The target is a bacterial lasso peptide biosynthesis B2 protein.

Target sequence: MSTLPGQPHSRLRRIRNFLGRPWADKWLFVQAYLLLGVTRLAINTMPFPRLARYFGSRMVETPEDAPVEHLRQARRVAWAIRRASPYTPWNSNCFPQALTAKILLRRRRIPSTLYLGSAIKKDEQILESHAWLRCGSLYVTGGNGRQHFAVLAAFGDDVSDSRTGM

Starting nanobody, numbered sequentially: QVQLQESGGGLVQAGGSLRLSCAASGSDYEINVMTWYRQAPGKQREWVATMIIGRPIKYASSVEGRFTLSRDNAKNTVYLQMNSLKPEDTAVYYCNLNLFFRNYWGQGTQVTVSS

All structures and binding effects described here are computed, not measured.

The first step is Phe100→Leu in the binder's CDR3, where the ring rests against the target's Phe48, Leu116 and Ala153. This variant's affinity probably sinks below that of the starting design, which remains our template, the best design so far. No reliable bound structure emerges, so the contacts offer no explanation.

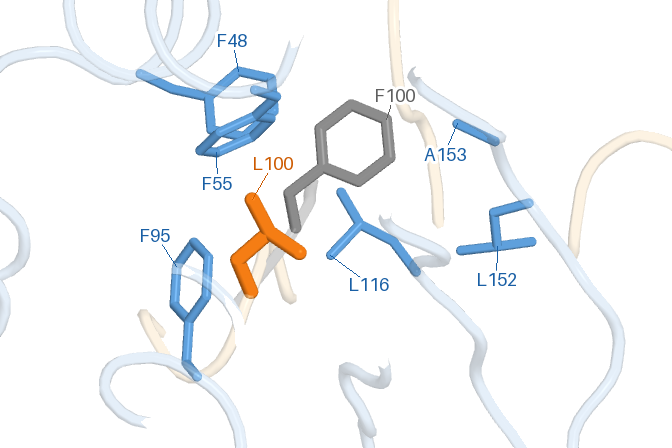
Phe100→Leu near the target's Phe48, Leu116 and Ala153, with the old side chain gray, the new one orange and target residues blue. Each close-up shows one of several predicted models, with close polar atoms joined by dashes; the description keeps to bonds found in a majority of the models.

Next, Phe100→Tyr comes with Phe101→Leu, replacing a neighboring ring that touches the target's Cys94, Phe95 and Ser129 through Ala131. The pair produces looser predicted binding, and the template stays. The model again cannot place the binder with confidence, and neither mutation can be singled out.

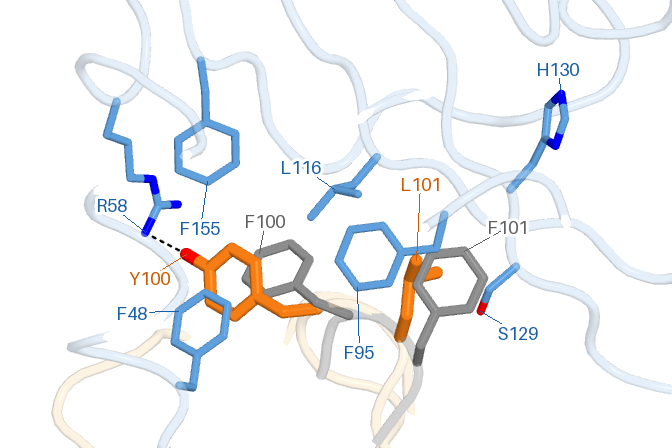
Phe100→Tyr and Phe101→Leu near the target's Phe48, Phe95 and His130.

Glu30→Pro, at a CDR1 position with no steady target contact, is paired with Phe100→His. Modelled engagement of the target intensifies, and both mutations enter the template. Pro30 grazes the target's Arg58, while His100 meets its Phe48, Leu116 and Leu152. The binder also gains hydrogen bonds to the target's Leu127 and Ser129. Proline may stiffen CDR1, though either mutation could be responsible.

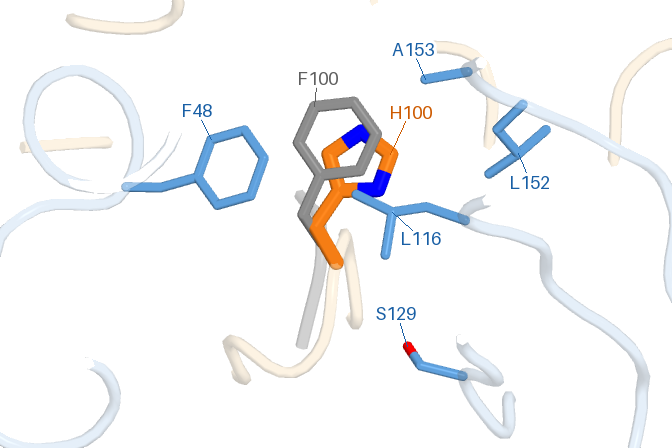
Phe100→His beside the target's Phe48, Leu116 and Leu152.

His100→Phe now restores the original ring, while Phe101→Asp puts a charge against the target's Cys94, Phe95 and Ser129 region. In silico, affinity improves, and both are carried forward. Asp101 forms a salt bridge with the target's Arg40 and a hydrogen bond to its Asn93. Phe100 settles among the target's Ile43, Phe48, Leu51, Phe55, Phe95, Leu99 and Leu116. The likely benefit is a better division of labor, with one residue buried in a hydrophobic pocket and the other pairing with a nearby charge.

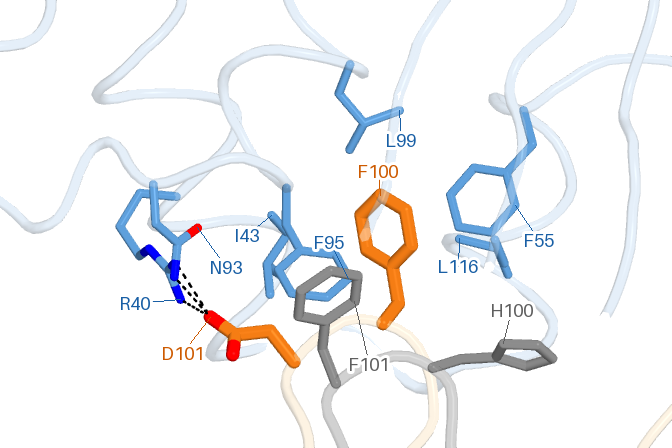
His100→Phe and Phe101→Asp with the target's Arg40, Asn93, Phe95 and Leu116.

In CDR2, Ile53→Trp enlarges a residue that only brushes the target's Ala150, Val151 and Leu152. Affinity probably falls, so Ile53 stays. The tryptophan makes only glancing contact too, and the binder's Gln1 and Tyr29 lose contacts elsewhere. The extra bulk may shift the binder without finding a pocket to fill.

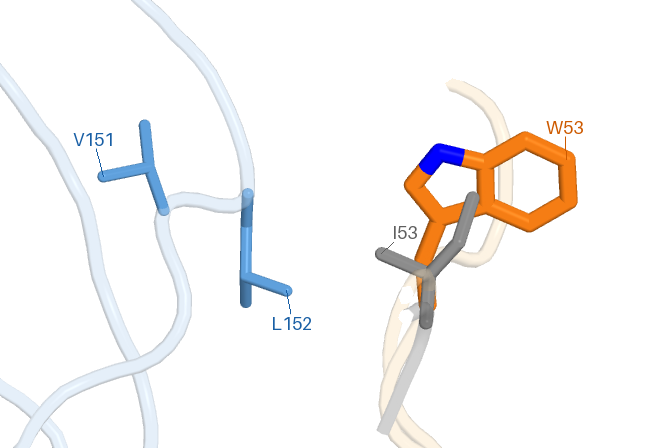
Ile53→Trp beside the target's Val151 and Leu152.

Tyr29→Phe removes the hydroxyl from a CDR1 ring lying against the target's Arg58 and Phe155. It produces equivalent predicted binding and is not adopted. Phe29 keeps both partners and also reaches the target's Phe48, suggesting that the hydroxyl contributes little.

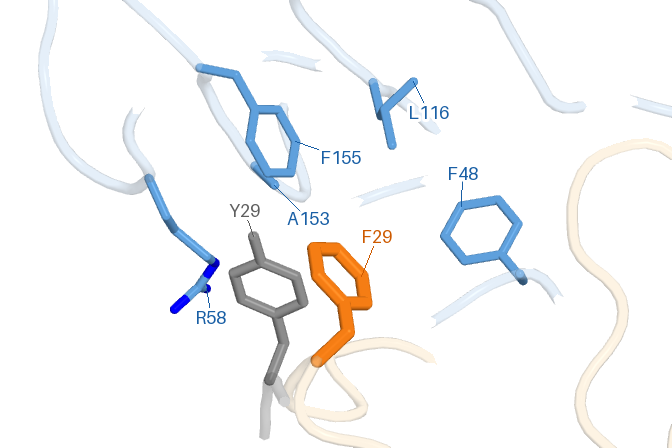
Tyr29→Phe among the target's Phe48, Arg58 and Phe155.

Asn98→Tyr replaces a CDR3 residue that hydrogen bonds to the target's Ser129. Modelled engagement is essentially unchanged, and the template keeps Asn98. The tyrosine leans on the same serine, so either the hydrogen bond is worth little or the new packing makes up for it.

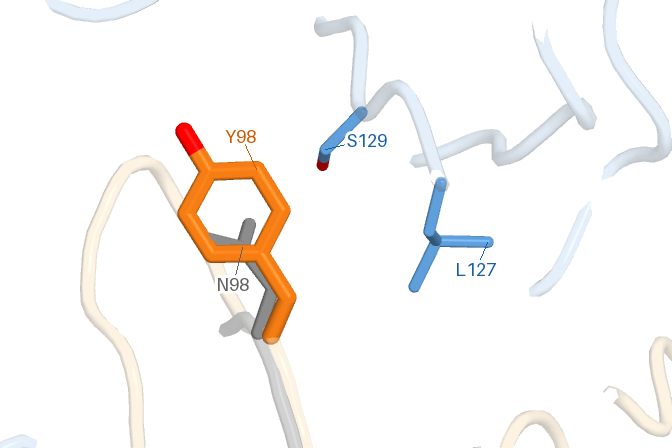
Asn98→Tyr near the target's Leu127 and Ser129.

The next step combines Pro30→Asp, at a position now lacking steady contact, with Asp101→Phe, which replaces the partner of the target's Arg40 and Asn93. In silico, affinity declines sharply, and both are dropped. Asp30 only skims the target's Arg58, while Phe101 returns to its old place by the target's Cys94 and Phe95. Losing the salt bridge is a plausible cause, although losing the proline may also matter.

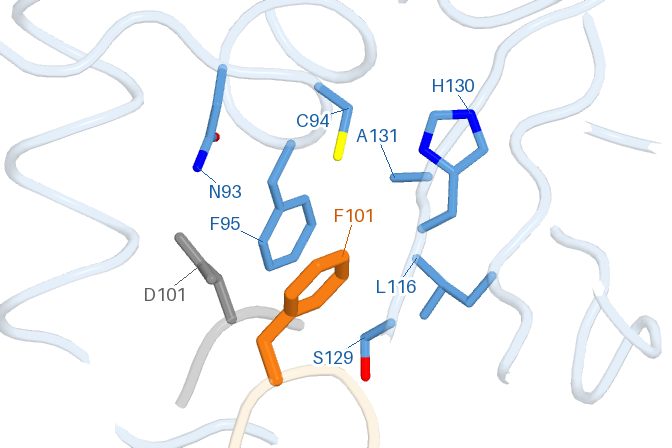
Asp101→Phe near the target's Asn93, Cys94, Phe95 and His130.

Leu99→Ala trims a binder side chain in CDR3 that touches the target's Phe48. Affinity probably drops below the template's, so the leucine stays. Ala99 makes only faint contact with the target's Ser118 and Ser129, and the binder's Phe100 shifts away from the target's Ile43. Leucine may both cover hydrophobic surface and help position the loop.

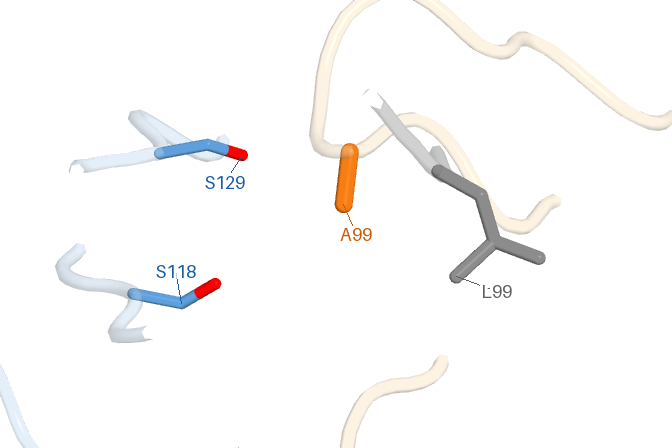
Leu99→Ala near the target's Ser118 and Ser129, with the old binder laid onto the new pose.

Leu99→Phe enlarges the same binder residue, while Phe100→Ile replaces the ring in the hydrophobic pocket. Together they produce looser predicted binding and are set aside. Phe99 reaches the target's Phe48, Leu116 and Leu152, but Ile100 misses the target's Ile43, Leu51 and Leu99, which the ring touched. Isoleucine may fill the pocket less well, though Phe99 could share the blame.

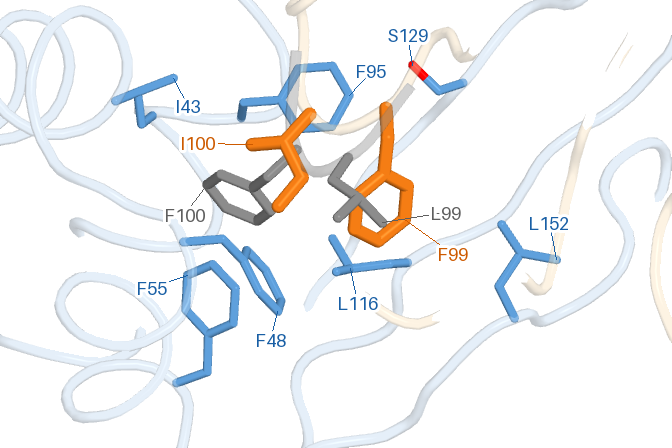
Leu99→Phe and Phe100→Ile among the target's Phe48, Phe55, Phe95 and Leu116.

Tyr29→Gln removes the ring beside the target's Arg58 and Phe155, and Lys58→Ser shortens a binder residue in CDR2 that lies against the target's Ile120. Modelled engagement wanes, leaving the template as it is. Gln29 keeps both partners and adds a hydrogen bond to the arginine, while Ser58 scarcely reaches the isoleucine. Reduced nonpolar surface at either position may outweigh the new bond.

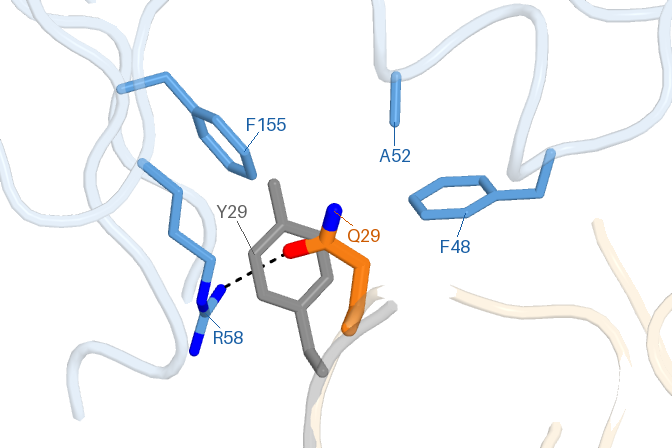
Tyr29→Gln beside the target's Phe48, Arg58 and Phe155.

Asp101→Asn neutralizes the binder residue that engages the target's Arg40, Asn93 and Phe95. In silico, affinity declines, and Asp101 stays. Asparagine has nearly the same shape and keeps all three partners, but the salt bridge becomes an ordinary hydrogen bond. This is good evidence that the negative charge itself matters.

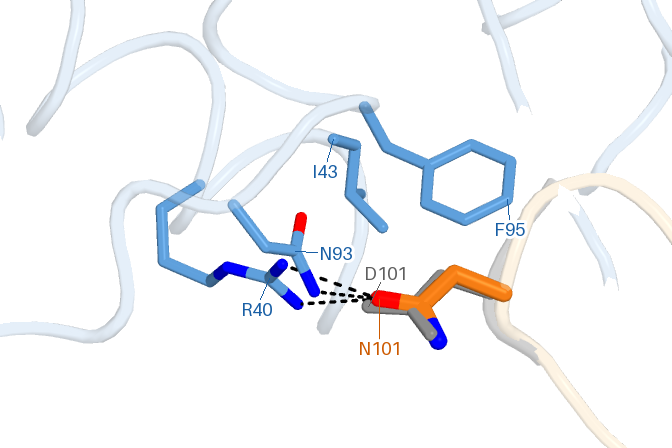
Asp101→Asn with the target's Arg40, Asn93 and Phe95.

Arg102→Phe replaces a CDR3 side chain that hydrogen bonds to the backbone of the target's Ile43 and Met46. Affinity probably rises, and Phe102 joins the template. The ring nestles against the target's Pro47, Phe48 and Leu51, while the binder's Phe100 leaves Phe48 and forms a backbone hydrogen bond to the target's Ser129. Covering this oily patch is apparently worth more than the arginine's hydrogen bonds.

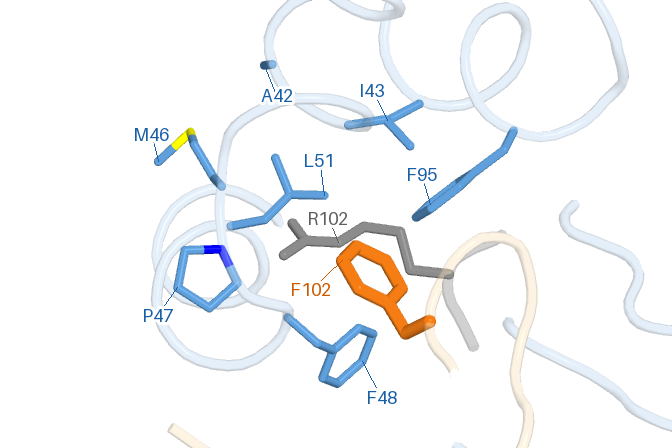
Arg102→Phe among the target's Ile43, Met46, Pro47, Phe48 and Leu51.

Phe102→Gly then removes that ring, together with Thr50→Leu at a CDR2 position touching the target's Ile120 and Leu127. The pair produces much looser predicted binding and is discarded. No dependable bound structure is found. Glycine would leave the oily patch bare and loosen the loop, but crowding by Leu50 is also possible.

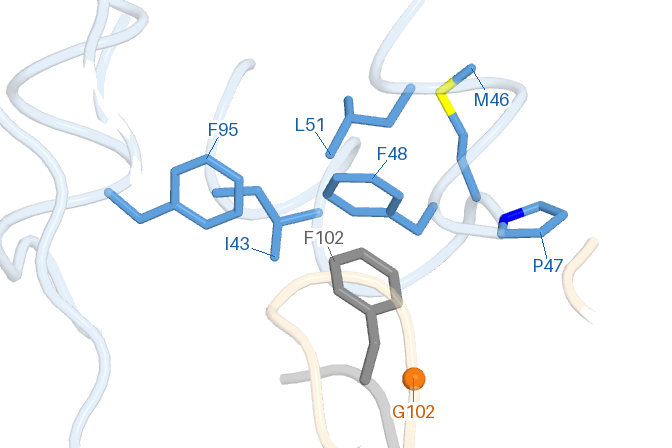
Phe102→Gly near the target's Pro47, Phe48 and Leu51, with the variant laid onto the earlier design's pose.

In CDR1, Asn32→Trp replaces a residue that touches the target's Leu152 and hydrogen bonds to its backbone. Modelled engagement strengthens, and the template takes Trp32. The indole spans the target's Phe48, Leu152 and Ala153, and the binder's Phe102 now also reaches the target's Phe95. Once again, broad hydrophobic contact seems to more than repay a lost hydrogen bond.

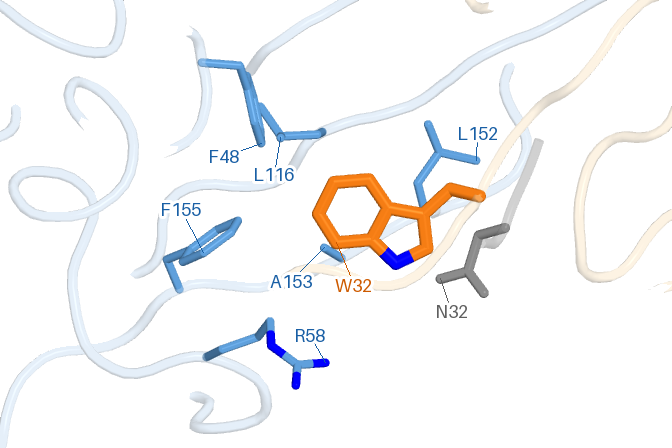
Asn32→Trp against the target's Phe48, Leu152 and Ala153.

Ile53→Val shortens a CDR2 residue that now rests on the target's Leu152. In silico, affinity is on par with the template's, which keeps Ile53. Valine holds the same contact, so the extra carbon appears dispensable.

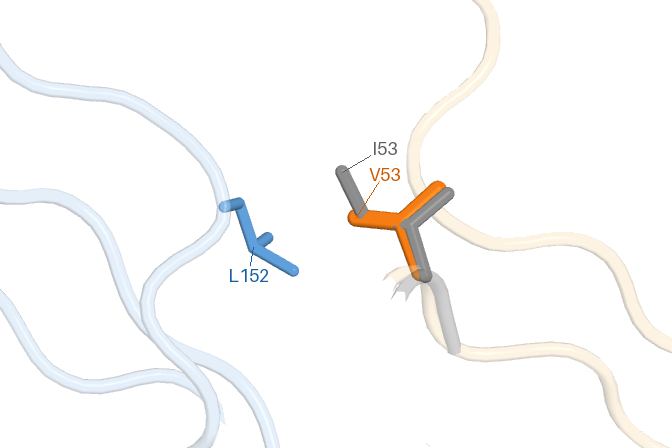
Ile53→Val beside the target's Leu152.

The best design overall carries Glu30→Pro, Asn32→Trp, Phe101→Asp and Arg102→Phe. It is predicted to bind far better than the starting nanobody, with a confidently modelled interface.

Final sequence: QVQLQESGGGLVQAGGSLRLSCAASGSDYPIWVMTWYRQAPGKQREWVATMIIGRPIKYASSVEGRFTLSRDNAKNTVYLQMNSLKPEDTAVYYCNLNLFDFNYWGQGTQVTVSS

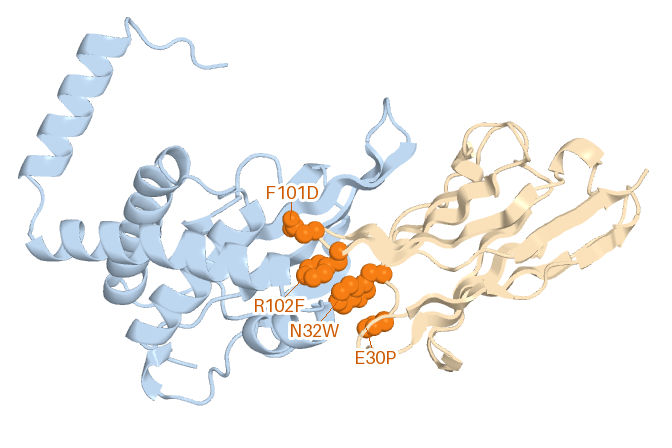
The final complex, with the target pale blue, the binder pale orange and side chains that differ from the start shown as orange spheres.

For this target, the predictions favor a largely hydrophobic binding surface with one well-placed negative charge. CDR3 carries much of it: leucine at 99, a ring at 100 against the target's Phe95 and Leu116, aspartate at 101 facing its Arg40, and phenylalanine at 102 on its Pro47, Phe48 and Leu51. In CDR1, they favor tryptophan at 32 across the target's Phe48 and Leu152, and either tyrosine or phenylalanine at 29. Pro30 is retained but never tested alone. CDR2 adds contacts around the target's Ile120 and Leu127, with isoleucine or valine sufficient at binder position 53.

The predictions disfavor neutralizing the binder's Asp101, shrinking its Leu99, putting an aliphatic side chain at 100 or adding tryptophan's bulk at 53. Large rings appear to help where the target offers hydrophobic surface for them to cover, even at the price of a hydrogen bond.